Scientist: The starting design is an antibody Fv against the copper chaperone CopZ from Salinibacter, with each chain numbered sequentially.

Target: MKREQAAFDVPDMKCSGCVERVQSVLSRLDGVQSAAADLEAKTATVRYDADRTSPEALLETIEEVGYSPTRA

Starting design: VH: EVQLVQSGAEVKKPGSSVKVSCKASGYTFSLFGHSWVRQAPGQGLEWMGVIDLLFDTINYAQKFQGRVTITADESTSTAYMELSSLRSEDTAVYYCAREVFLEDPYLGYWGQGTLVTVSS VL: NFMLTQPHSVSESPGKTVTISCTRSSGSITSNYVQWYQQRPGSAPTTVIYENNKRPSGVPDRFSGSIDSSSNSASLTISGLKTEDEADYYCQSYDSSTDSIVFGGGTKLTVL

In silico complex, binder last:
């Protein structure tokens, strides 16, 4: 297990339901240990196993559910 | 590409049940809600309910509560809608649709529709 | 619990502008986003406006959406009408009290 952390800016995350969706979709990914999203900061922070997933895969997942993330 | 492919047309007798399938491809099935909408001939769209696999919730329109059952099989990426105690007024095209959810849900992707005819 | 009311039909000539209304019966139109769907005969609906006034990719900019708080309504405006715009149009919103999608009754647009 290779523990790493990535952060994403998600400026179109505008409500508490958006935060819950972003956290839930990231938390379901294989290799994700924890995900937290912050509505005021418009950010998501993910701790993950770098042997099982990557920042690119995390970013693609946020995009798949309709948001416009960038690496922070 | 997102695709929703539904099972073929059905002819049913009053009092029976129908189960329509909706096979999803081109996206991660378990991340989205899937709604069912019907449309009687010459009539408007009528929302029946949704299964949201991300949150493991199911919600039915009040009109259909007790007659509709919505399910999903994640291993086959297939959603199902079953309507029981069929009547002639249940004759309609039945659509599945995948939700797009940023703040409020809406139906961004639709299946081709399944005609269900209820007649004696 | 609310309903969305649309005119049953509207018609207008090619090149002109038409507006289709969608009036919410109770609670504020601004409480939830309004979407608009186009449905041609024999086809599934497609989204032409989401979140009140946004267009999905591929929808021409002659389609626009707006909200009028004073009349408690949403509007779909189609400018530069083409014969291909002849279709049924549905507004849709969300009822947060029942977690339900609500459709308007639909409007048949005829382009003459």
């Amino acid at each position: 297990m290779k523990r790493e952390q990535a952060a994403f800016d998600v400026p179109d995350m505008k409500c508490s339901g958006c935060v819950e969706r972003v956290q839930s979709v990231l938390s379901r990914l294989d290799g994700v240990q924890s995900a937290a999203a912050d509505l005021e900061a418009k950010t998501a922070t993910v701790r993950y196993d770098a042997d099982r997933t990557s920042p690119e895969a995390l970013l693609e997942t946020i995009e798949e559910v309709g948001y416009s993330p960038t690496r922070a | 590409e997102v695709q929703l492919v539904q099972s073929g047309a059905e002819v049913k007798k009053p009092g029976s049940s129908v189960k329509v399938s909706c096979k999803a491809s081109g996206y991660t099935f378990s991340l989205f809600g899937h709604s069912w909408v019907r449309q009687a001939p010459g009539q408007g769209l009528e929302w029946m309910g949704v299964i949201d696999l991300l949150f493991d919730t199911i919600n039915y329109a009040q009109k259909f509560q007790g007659r509709v059952t919505i399910t999903a099989d994640e291993s086959t990426s297939t959603a199902y809608m079953e309507l029981s105690s069929l009547r002639s007024e249940d004759t309609a095209v039945y659509y599945c649709a995948r939700e797009v959810f940023l703040e409020d849900p809406y139906l961004g992707y639709w299946g081709q529709g399944t005609l269900v005819t209820v007649s004696s | 619990n609310f309903m969305l009311t649309q005119p049953h039909s509207v018609s207008e000539s090619p090149g002109k502008t038409v507006t289709i209304s969608c009036t919410r019966s109770s609670g504020s139109i601004t409480s939830n986003y309004v979407q608009w769907y186009q449905q041609r005969p024999g086809s599934a609906p497609t989204t032409v406006i989401y979140e009140n006034n946004k267009r999905p990719s591929g929808v021409p900019d002659r389609f626009s959406g707006s909200i009028d708080s004073s009349s408690n309504s949403a509007s779909l405006t189609i400018s530069g009408l083409k014969t291909e715009d002849e279709a049924d149009y549905y507004c849709q919103s969300y009822d947060s009290s029942t977690d339900s999608i609500v459709f308007g009754g639909g409007t048949k647009l005829t382009v003459l």

How does it sit?

Colleague: All structures and binding effects here come from a structure prediction model's assessment of the interface, not from measurement. Heavy-chain L31, F32, L54 and F55 cover a helical patch around target R21, S24, V25 and V65. Heavy-chain D52 and E74 form salt bridges with target R21 and R28 respectively, while heavy-chain CDR3 reaches the target's loops.

Scientist: The first trial is heavy-chain F32L+L53D+F101Y. What happens?

Colleague: F32 rests against target E64 and V65, L53 has a backbone hydrogen bond with target R28, and F101 lies against target R21. The variant is inferior by the score. It cannot be placed reliably, so the responsible mutation is unclear. The starting design remains the template, the best so far.

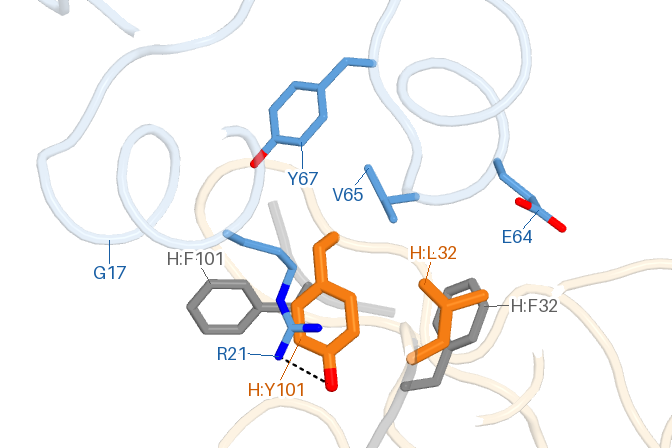
Heavy-chain F101Y+F32L, old side chains gray and new ones orange, with target R21, E64, V65 and Y67 in blue. Dashes in these pictures mark polar contacts in a single prediction; a bond that most other predictions lack is treated as absent in the text.

Scientist: And heavy-chain Y27N+L31F with light-chain K54D?

Colleague: Y27 grazes target E64. L31 touches target V25 and V65, with a backbone hydrogen bond to R21. Light-chain K54 sits near the similarly charged target K14. The predicted effect is negative. Reversing that charge looks sensible, but no dependable pose shows what the combination does.

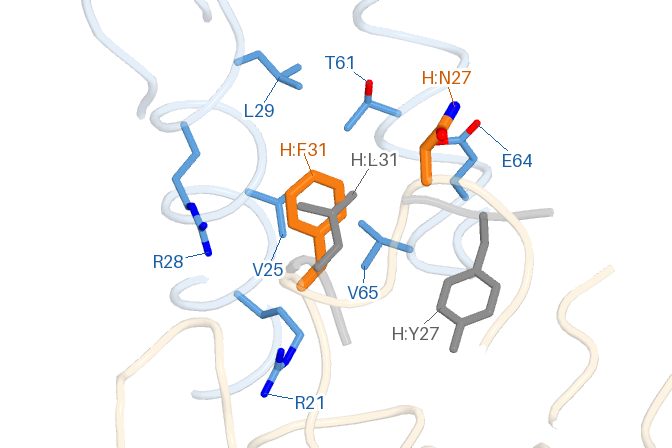
Heavy-chain L31F+Y27N with target V25, R28, E64 and V65.

Scientist: What about heavy-chain L53Y+L102W?

Colleague: L53 has its backbone bond with target R28; L102 lies against target G66 and Y67, with a backbone hydrogen bond to the latter. The pair is predicted to impair binding severely. Placement is uncertain, though these rings may be too bulky.

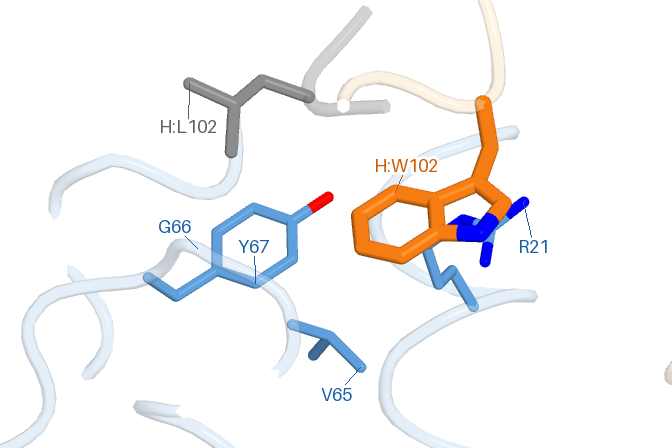
Heavy-chain L102W, overlaid on the template's pose, with target V65, G66 and Y67.

Scientist: How does heavy-chain T28P+L54F fare?

Colleague: T28 hydrogen-bonds to target E64 through backbone and side chain, and L54 nestles against target R21, S24 and R28. The variant is far inferior by the score, with no trustworthy pose. Proline lacks both the amide hydrogen and the hydroxyl, which may contribute.

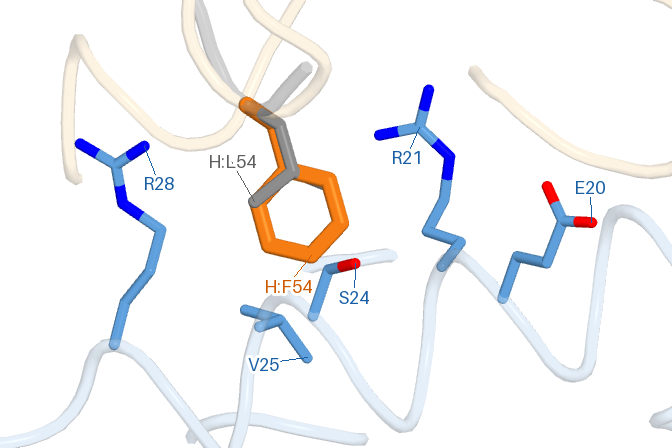
Heavy-chain L54F, overlaid on the template's pose, with target R21, S24 and R28.

Scientist: And heavy-chain S30Y+L54E+F55Y+F101W?

Colleague: S30 brushes target R28. The others all touch target R21, with F55 also covering target E20 and S24. This is predicted to be strongly deleterious. The new contacts are unresolved; burying a charge at position 54 could be costly, as could the larger rings.

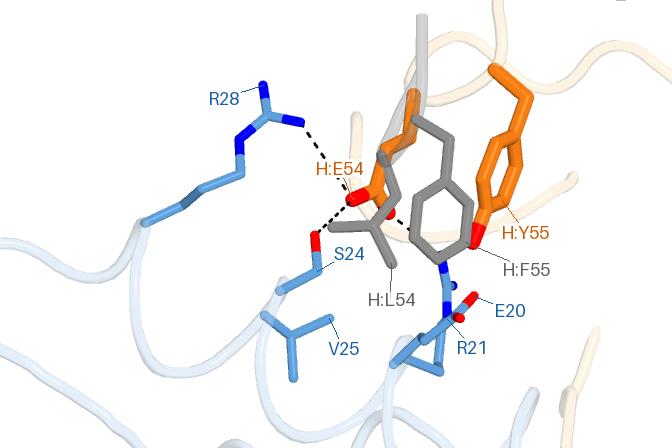
Heavy-chain L54E+F55Y with target E20, R21, S24 and R28.

Scientist: What does heavy-chain L31F+V100Q do?

Colleague: L31 sits on target V25 and V65, while V100 has no lasting target contact. The pair is predicted to improve binding greatly and becomes the template. F31 keeps the leucine's contacts and also reaches target R28, T61 and E64; Q100 makes no steady contact. The ring plausibly fills the space between the helices better. Still, L31F also appears in the inferior second trial, so the accompanying mutations matter.

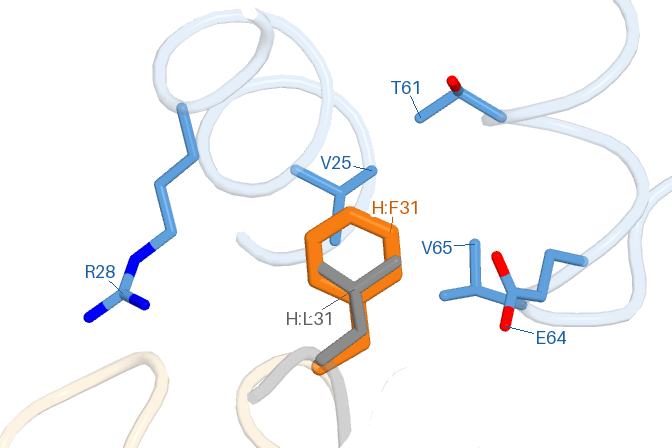
Heavy-chain L31F with target V25, R28, T61, E64 and V65.

Scientist: From that template, what about heavy-chain F31I+D52E+L53V+F55D?

Colleague: F31 occupies that space, D52 pairs with target R21, L53 bonds to target R28, and F55 covers target E20, R21 and S24. The predicted effect is strongly negative. Without a reliable pose, I can only suspect the lost aromatic packing and an acid placed near target E20.

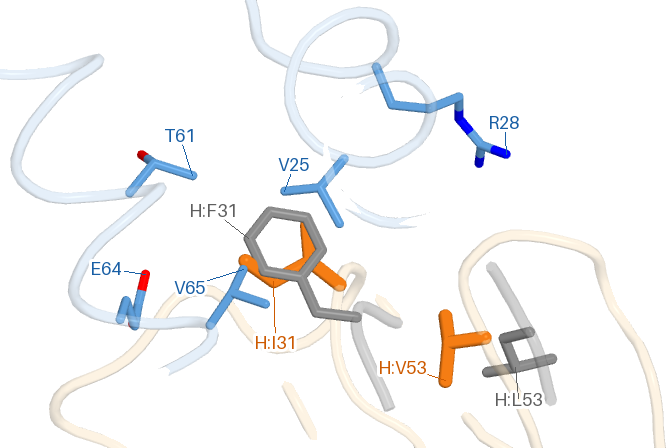
Heavy-chain F31I+L53V with target V25, R28 and V65.

Scientist: And heavy-chain S30W+D52E+L54D?

Colleague: In this template S30 hydrogen-bonds to target R28. D52 holds target R21, and L54 touches target R21, S24, V25 and R28. The variant is far inferior by the score and has no settled placement. Aspartate may suit the nonpolar V25 poorly, and the longer glutamate may misalign the salt bridge.

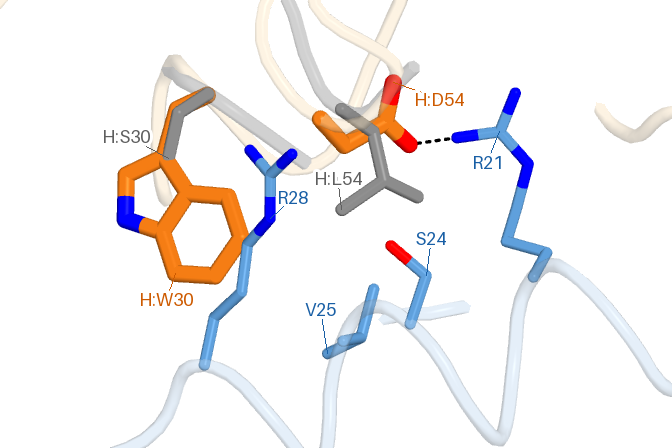
Heavy-chain L54D+S30W with target R21, S24, V25 and R28.

Scientist: What comes of heavy-chain S30G+L53A+G108A?

Colleague: S30 and L53 both hydrogen-bond to target R28; G108 has no regular contact. This is predicted to be beneficial and becomes the template. G30 and A53 make backbone hydrogen bonds with target R28, A108 stays off the interface, and heavy-chain Q100 gains a hydrogen bond to the backbone of target V65. Smaller side chains near R28 may let the loops settle, though no mutation is isolated.

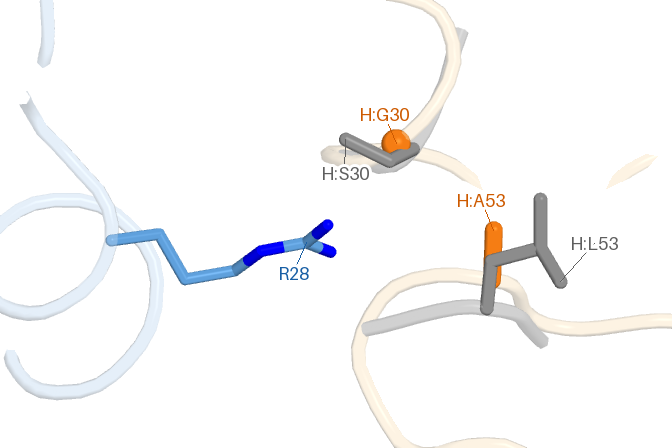
Heavy-chain L53A+S30G with target R28.

Scientist: How about heavy-chain T28R+E103V?

Colleague: T28 bonds to target E64, and E103 leans on target K14 and C15. The pair is predicted to be about neutral, so the template stays. Heavy-chain R28 keeps the backbone bond, forms a salt bridge with target E64 and hydrogen-bonds to target T61, while V103 touches only target K14. Gains and losses may cancel, or both may be small.

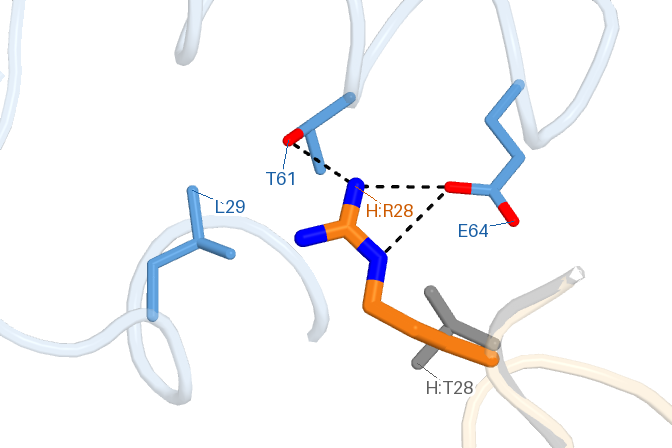
Heavy-chain T28R with target L29, T61 and E64.

Scientist: And heavy-chain D52G+L102I+E103D?

Colleague: D52 pairs with target R21, L102 meets target G66 and Y67, and E103 meets target K14 and C15. These mutations are predicted to impair binding greatly. No clear pose emerges, but glycine cannot form the salt bridge, a likely cost.

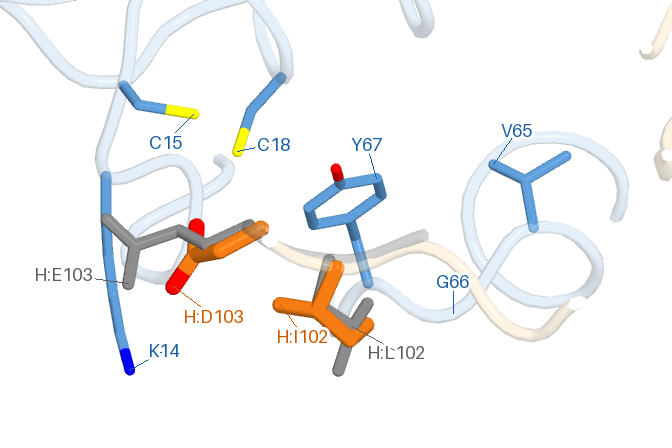
Heavy-chain L102I+E103D with target K14, C15, G66 and Y67.

Scientist: What about heavy-chain Y27F+F31Q+L102E?

Colleague: Y27 skims target E64, F31 sits among target V25, T61, E64 and V65, and L102 covers target G66 and Y67. The predicted effect is strongly negative, and the geometry is uncertain. Making these hydrophobic contact residues polar probably sacrifices packing.

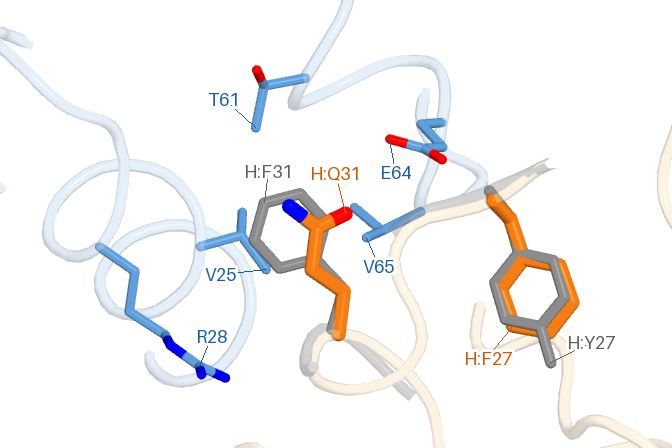
Heavy-chain F31Q+Y27F with target V25, T61, E64 and V65.

Scientist: How does heavy-chain A53L+Q100V+F101W+D104E compare?

Colleague: A53 bonds to target R28 and Q100 to the backbone of target V65. F101 touches target G17 and R21; D104 has no stable contact. The variant is inferior by the score. L53 keeps the backbone bond, and W101 gains one with target R21 while leaving G17. V100 loses the bond to target V65, which may be part of the cost.

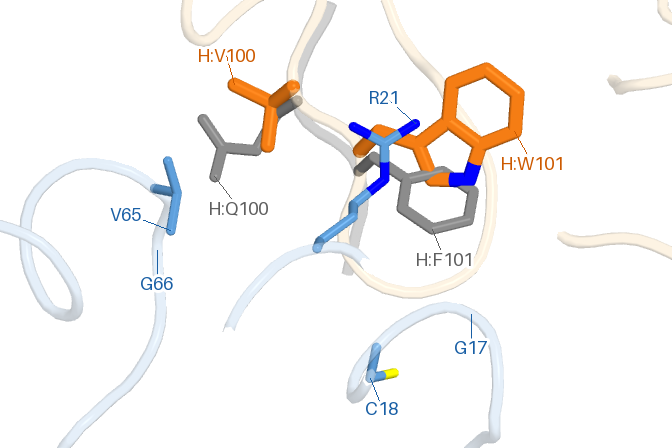
Heavy-chain F101W+Q100V with target G17, R21 and V65.

Scientist: And heavy-chain G30S+Q100V+F101Y with light-chain Y94L?

Colleague: G30 has its backbone bond with target R28, Q100 bonds to target V65, and F101 touches target G17 and R21. Light-chain Y94 has no persistent contact. The set is predicted to be deleterious. S30 still bonds to target R28, and Y101 trades target G17 for a backbone bond with target Y67. The V65 bond disappears again, a plausible cause, although both Q100V trials also replace F101.

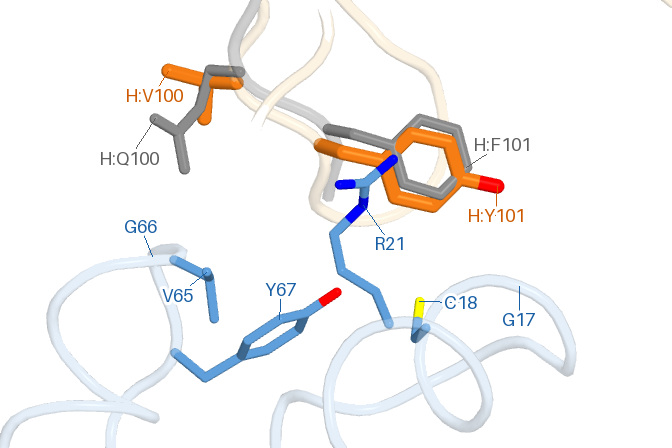
Heavy-chain F101Y+Q100V with target G17, R21, V65 and Y67.

Scientist: What about heavy-chain D104E+Y106F with light-chain Y94L+I101L?

Colleague: None of these residues consistently touches the target. The variant is superior by the score and becomes the template. The replacements make no steady contacts either, and heavy-chain A53 loses its bond with target R28, so the contacts do not explain the gain.

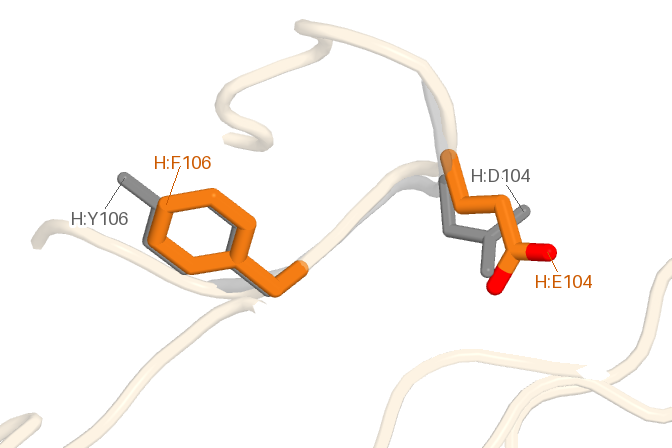
Heavy-chain D104E+Y106F, with no target residue near enough to draw.

Scientist: Which design is best overall?

Colleague: That one, far superior to the start by the score and with a confidently predicted interface. It carries heavy-chain S30G+L31F+L53A+V100Q+D104E+Y106F+G108A and light-chain Y94L+I101L.

Final design: VH: EVQLVQSGAEVKKPGSSVKVSCKASGYTFGFFGHSWVRQAPGQGLEWMGVIDALFDTINYAQKFQGRVTITADESTSTAYMELSSLRSEDTAVYYCAREQFLEEPFLAYWGQGTLVTVSS VL: NFMLTQPHSVSESPGKTVTISCTRSSGSITSNYVQWYQQRPGSAPTTVIYENNKRPSGVPDRFSGSIDSSSNSASLTISGLKTEDEADYYCQSLDSSTDSLVFGGGTKLTVL

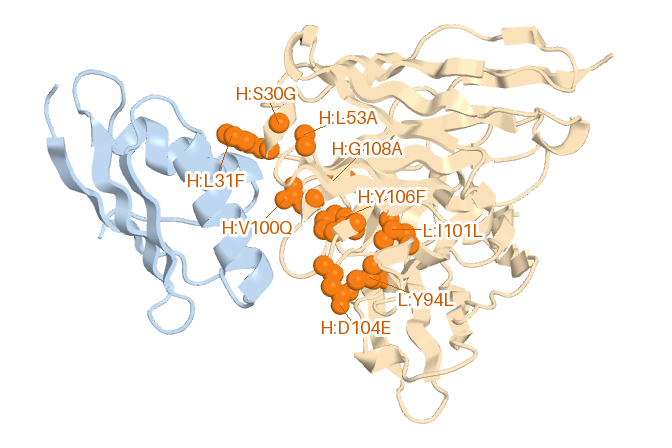
The whole final complex, target pale blue and binder pale orange, with side chains that differ from the start as orange spheres.

Scientist: So what does this target want from a binder?

Colleague: The predictions favor hydrophobic heavy-chain side chains on the helices: F31 and F32 around target V65, and L54, F55 and F101 around target R21. Heavy-chain L102 extends that cover to the loop at target G66 and Y67.

They also favor polar partners around this packing: heavy-chain acids D52 and E74 for target R21 and R28, a hydrogen-bond donor at heavy-chain 28 for target E64, and heavy-chain Q100 for the backbone of target V65. Small residues appear to suit heavy-chain 30 and 53.

Because the mutations come in groups, the warnings are inferences. On the heavy chain, avoid acids at 54, 55 or 102, proline at 28, a larger side chain at 101 or 102, and replacing F31, D52 or Q100. Even beside the target's arginines, the predictions favor keeping nonpolar packing over adding more negative charge.